# Fitting a nanobody to a virion structural protein

The site on this virion structural protein from Sphingobium poses a mixed chemical problem. Its strands and loops place aromatic rings among both positive and negative charges. A binder has to cover the greasy surfaces while offering partners to the polar groups it cuts off from water.

We follow a nanobody through a series of changes, each made to the best design so far, the incumbent. Every structure and every effect on binding here is a computational prediction, not a measurement.

Target sequence: MSFGAIINHPDGSRQFDTDHPALCLRGKGTLNQANSYQETPPGMGGYYLYAKFSYTGIAPMIAIRPNSCNAGMVKMNRTGNTFEYIFRLFRFSAGWSVQYWVFDLPTAPTSLVGTGDALVFWNDAGQVTFDSRFPPMKMVSSILPGKTYAVVPGTGAAYRETVETDVDSLGNPIVIWRTEDGGFERDGETIAPRLYDTFDHYYSPNDIVFTPSFFYVDVTNV

Starting nanobody: QVQLVESGGGLVQAGGSLKVSCAASGRTFSKYTMAWFRQAPGKEREFVSGIDRHGYTYYADSVKGRFTISRDNTKNTVSLQMDSLKPEDTAVYYCAATTNSTGRYDDPGEYDYWGQGTQVTVSS

Numbering runs sequentially along each chain, without an antibody scheme. All changes are to the binder, whose binding loops are CDR1, CDR2 and CDR3.

## Step 1: Y111→H

Problem: How would you describe the impact of Y111→H on binding?

Solution: Negligible, the prediction says. Y111 in CDR3 only grazes target R91, and histidine makes no lasting contact. Binder R27 also loses target V167, and binder Y56 loses target Y196, at no apparent cost. The starting design remains the incumbent.

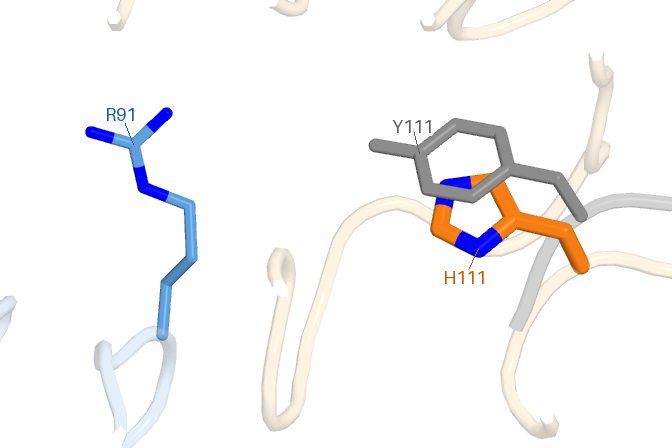
Y111→H beside target R91, with the old side chain gray, the new one orange and target residues blue. Throughout, dashed lines are the polar contacts of just the one model drawn; a bond that most other predictions lack is treated as absent in the text.

## Step 2: G103→L

Problem: Does binding get better or worse with G103→L?

Solution: Worse, by prediction. G103 in CDR3 forms backbone-to-backbone hydrogen bonds with target F90 and F92, and the leucine variant cannot be placed reliably. A purely greasy side chain may be a poor match for the polar backbone groups nearby. Glycine stays.

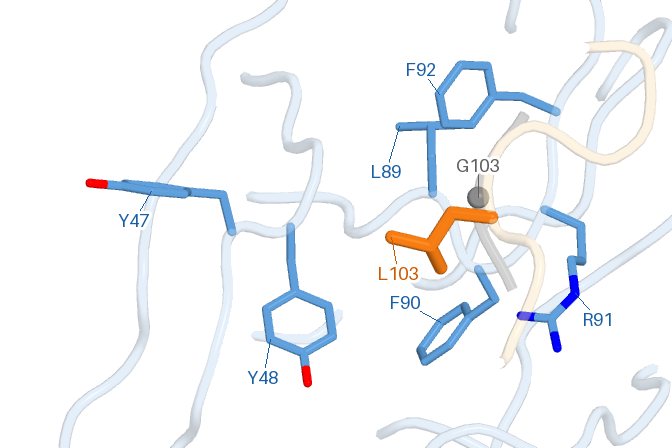
G103→L among target Y47, Y48, F90 and F92.

## Step 3: S101→Y + T102→V

Problem: Does S101→Y + T102→V give better affinity than the incumbent has?

Solution: No, predicted affinity is about equal. In CDR3, S101 hydrogen-bonds through its backbone to target R91 and also bonds to the backbone of target D197. Tyrosine instead lies against target Y48, F90 and T198 and bonds to the F90 backbone. Binder position 102 trades contact with target Y196 for a backbone hydrogen bond to R91.

Elsewhere, binder H54 meets target E180, but binder R53 loses its salt bridge to target E164, and binder R27 and Y58 lose contacts too. Gains and losses may cancel, and neither change is kept.

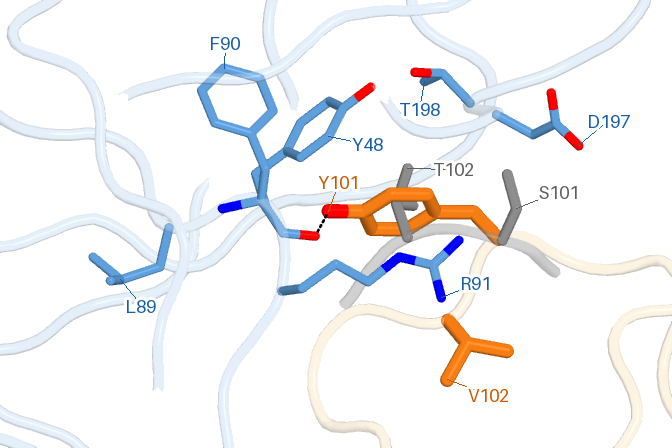
S101→Y + T102→V near target Y48, F90, R91 and T198, with the old binder laid onto the new pose.

## Step 4: N100→P + D106→S

Problem: What impact does N100→P + D106→S have on binding?

Solution: A strongly negative one is predicted. In CDR3, N100 only brushes target R91, while D106 rests against target S93 and A94 and hydrogen-bonds to the A94 backbone. The variant has no dependable bound structure. Proline could distort the loop, or serine could fall short of A94, but this step cannot separate the two. Both are dropped.

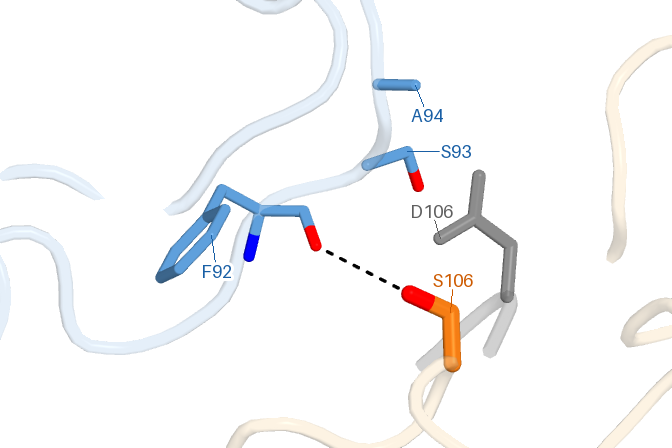
D106→S beside target F92, S93 and A94.

## Step 5: Y105→S

Problem: Is binding stronger or weaker with Y105→S?

Solution: Far weaker, as modelled. Y105 in CDR3 lies along target R91, F92 and S93 and pairs its backbone with that of F92. With serine, the nanobody's position becomes uncertain. Serine has the same backbone groups, so the missing ring is the likely cause. The incumbent stands.

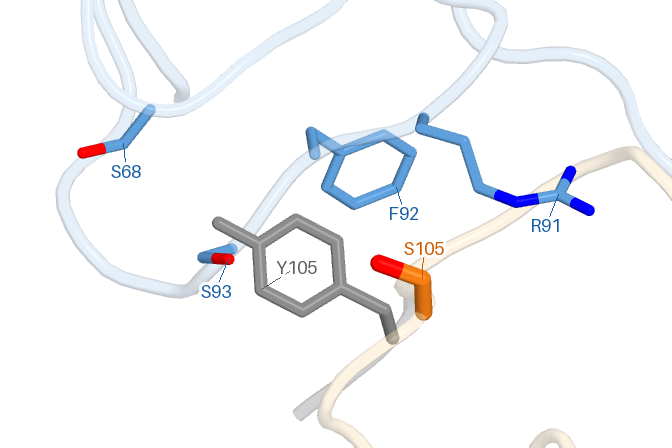
Y105→S near target S68, R91, F92 and S93.

## Step 6: R53→N + T102→V

Problem: Does R53→N + T102→V improve on the incumbent's affinity?

Solution: Yes, predicted affinity is better. R53 in CDR2 forms salt bridges with target E164 and D197, but sits close to the positive target R178. Neutral asparagine hydrogen-bonds to D197 without that repulsion. In CDR3, T102 leans on target Y196, whereas the similarly shaped but nonpolar valine lightly skims target F90, R91 and Y196 through T198. Binder Y56 loses its contact with target Y196.

Relief of charge repulsion is a plausible reason, though neither change is tested alone. Both enter the new incumbent.

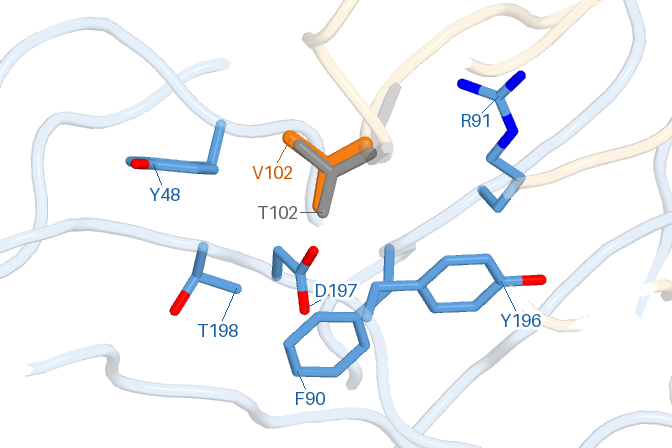
T102→V among target F90, R91, Y196, D197 and T198.

## Step 7: K31→Y

Problem: How does K31→Y affect binding?

Solution: Very negatively, according to the prediction. K31 in CDR1 makes a salt bridge with target E164, although it too lies near target R178. Tyrosine yields no trustworthy docking. The lost charge pair or the bulky ring may outweigh any relief from repulsion, and lysine stays.

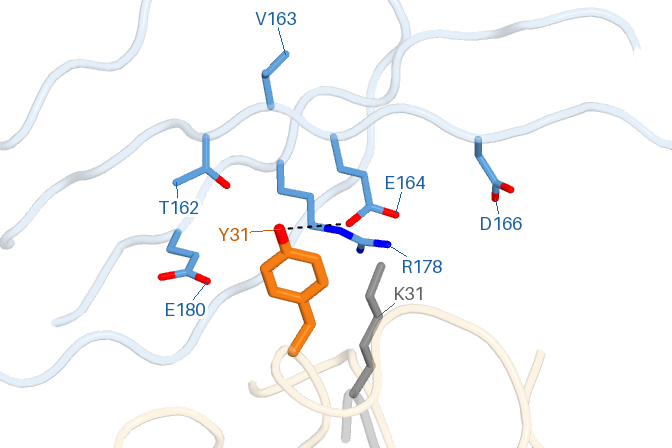
K31→Y near target E164, D166, R178 and E180.

## Step 8: D106→S

Problem: Does binding get worse or better with D106→S alone?

Solution: Much worse, as computed. D106 touches target S93 and hydrogen-bonds to the A94 backbone, and with serine no convincing complex emerges. This change is therefore damaging even without the proline of step 4, perhaps because serine lacks aspartate's reach and charge. It is discarded.

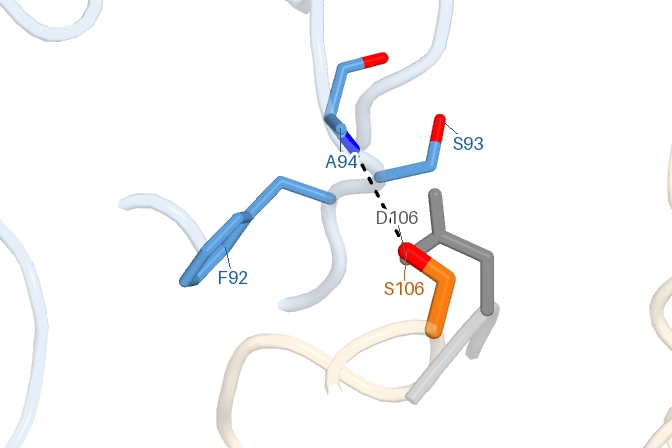
D106→S next to target F92, S93 and A94.

## Step 9: D52→V + Y58→E + S101→R

Problem: Does D52→V + Y58→E + S101→R raise affinity above the incumbent's?

Solution: No, expected affinity is far poorer. In CDR2, D52 forms a salt bridge with target R194, and Y58 hydrogen-bonds to target Y196. Binder S101 contacts target R91, Y196 and D197. The variant cannot be positioned with confidence. It removes a charge pair and a ring and puts a positive charge near target R91, any of which could hurt. None is kept.

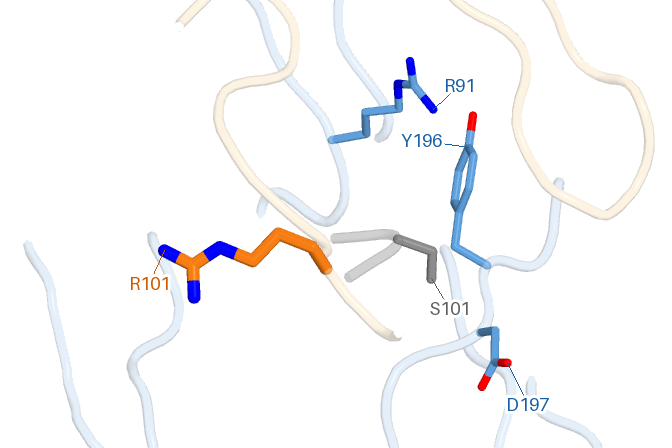
S101→R beside target R91, Y196 and D197.

## Step 10: G103→Q

Problem: How would you describe the effect of G103→Q on binding?

Solution: Strongly positive, in the prediction. Glycine offers only backbone hydrogen bonds to target F90 and F92. Glutamine pairs its backbone with target R91 and F92, nestles against Y48, F90 and F92, and hydrogen-bonds to the backbone of target Y47. Binder H54, Y56 and N100 gain contacts, while binder Y58 and S101 lose their bonds to target Y196 and R91, respectively.

Set beside leucine in step 2, this suggests there is room for a side chain whose polar tip can satisfy the target backbone. Q103 joins the incumbent.

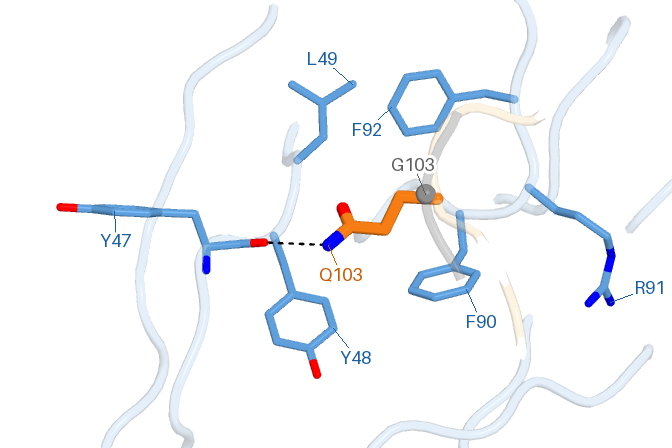
G103→Q among target Y47, Y48, F90, R91 and F92.

## Step 11: M34→L + H54→K + S101→Y

Problem: Is binding better or worse with M34→L + H54→K + S101→Y?

Solution: Better, as modelled. Position 34 in CDR1 has no stable target contact before or after. H54 in CDR2 hydrogen-bonds to target E180 and touches L195 and Y196. Lysine keeps the Y196 contact and forms salt bridges with target E180 and D197, despite the nearby positive R160.

At binder position 101, tyrosine exchanges serine's contacts with target F90, Y196 and D197 for a seat against Y48 and T198, with hydrogen bonds to R88 and the F90 backbone. Binder Y58 and V102 gain hydrogen bonds, while binder Y56, N100 and Q103 give up some packing. The changes carry forward together, their separate shares unresolved by this step.

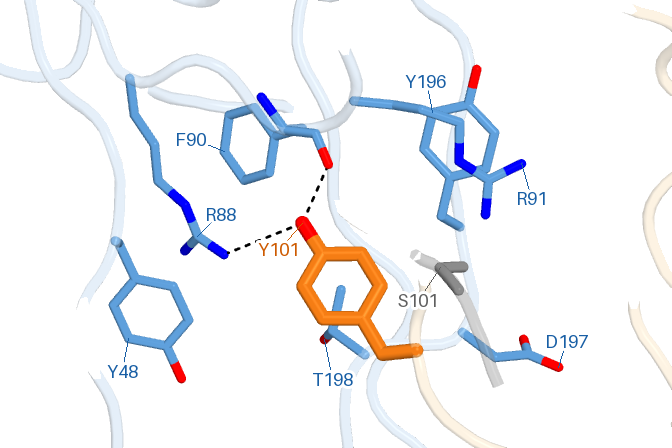
S101→Y among target Y48, R88, F90 and T198.

## Step 12: D106→F

Problem: Does D106→F give better affinity than the incumbent has?

Solution: No, computed affinity is much poorer. Aspartate still sits against target S93 and bonds to the A94 backbone, and the variant finds no reliable placement. A phenyl ring cannot replace that hydrogen bond, which, together with the serine result, points to a specific polar fit. Aspartate stays.

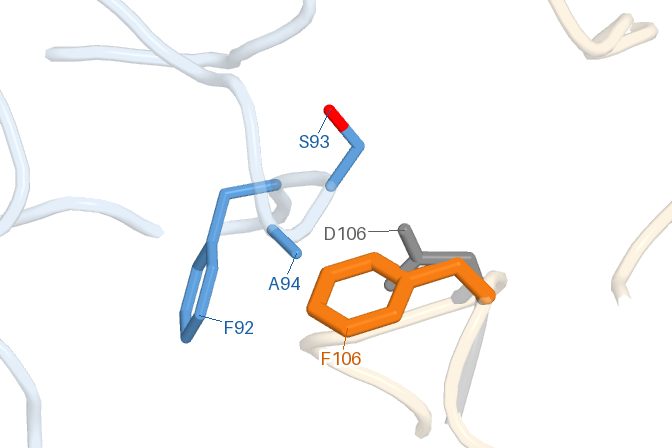
D106→F near target F92, S93 and A94, with the variant laid onto the earlier design's pose.

## Step 13: Y101→F + Q103→L + D106→N

Problem: What is the impact of Y101→F + Q103→L + D106→N on binding?

Solution: Sharply negative, by prediction. In the incumbent, Y101 hydrogen-bonds to target R88 and F90, Q103 to target Y47, and D106 to target A94. The changes remove a hydroxyl, an amide and a charge, and the bound arrangement becomes doubtful. Similar size seems no substitute for these polar groups, though no single change can be blamed. The incumbent holds.

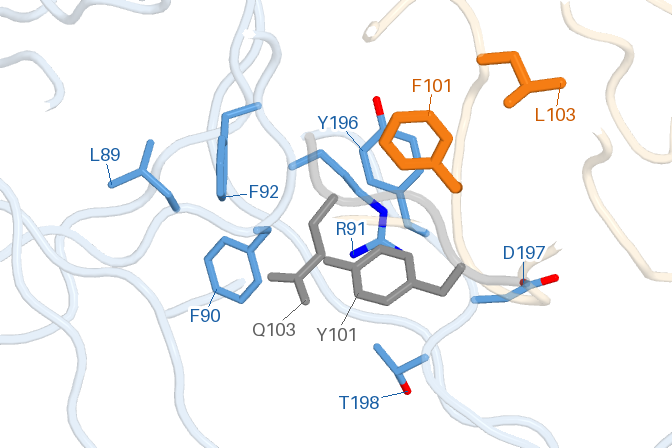
Y101→F + Q103→L near target F90, R91, F92 and T198.

## Step 14: Y101→S

Problem: Does binding get better or worse with Y101→S?

Solution: Far worse, the prediction says. Serine recovers its hydrogen bond to the backbone of target D197 but gives up tyrosine's contacts with target Y48, R88, F90 and T198. This isolates the value of Y101 in the incumbent, which keeps it. Since tyrosine brings no net gain in step 3, its benefit may depend on the surrounding residues.

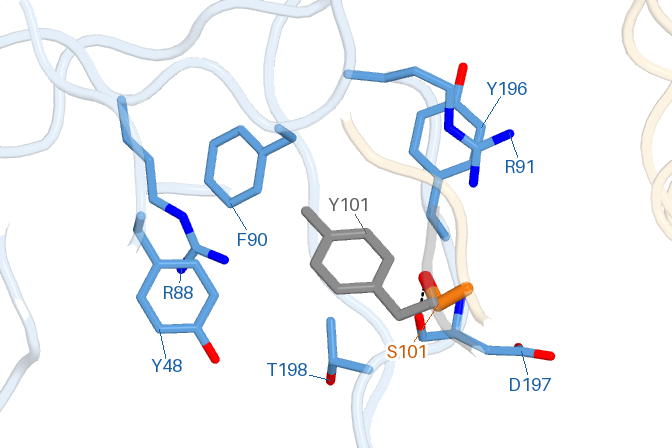
Y101→S among target Y48, R88, F90, D197 and T198.

## The resulting design

The best design is the incumbent from step 11, carrying M34→L + R53→N + H54→K + S101→Y + T102→V + G103→Q. It is predicted to bind far better than the start, with moderate confidence in the modelled interface.

Final sequence: QVQLVESGGGLVQAGGSLKVSCAASGRTFSKYTLAWFRQAPGKEREFVSGIDNKGYTYYADSVKGRFTISRDNTKNTVSLQMDSLKPEDTAVYYCAATTNYVQRYDDPGEYDYWGQGTQVTVSS

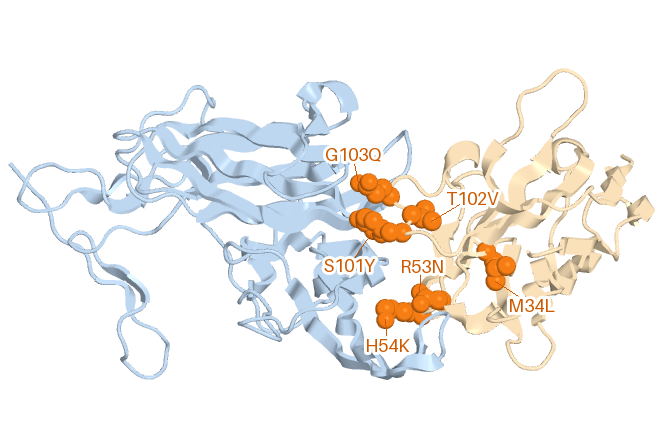
The final complex, with the target pale blue, the binder pale orange and side chains that differ from the start as orange spheres.

## What this target wants

The predictions favor a CDR3 that follows the target from F90 to A94, combining backbone hydrogen bonds with close packing. On the binder, that means tyrosine at 101 for its ring and hydroxyl, polar-tipped glutamine at 103, an aromatic ring at 105 and aspartate at 106.

In CDR2, the favored design offers neutral N53 to target D197, positive K54 to target E180 and D197, and aromatic Y58 to target R91 and Y196, though these positions are tested only in combinations.

The predictions argue against leucine at binder position 103, tyrosine in place of K31, shrinking Y101 or Y105 to serine, and replacing D106. Added bulk appears to serve best here when it also brings a hydrogen bond.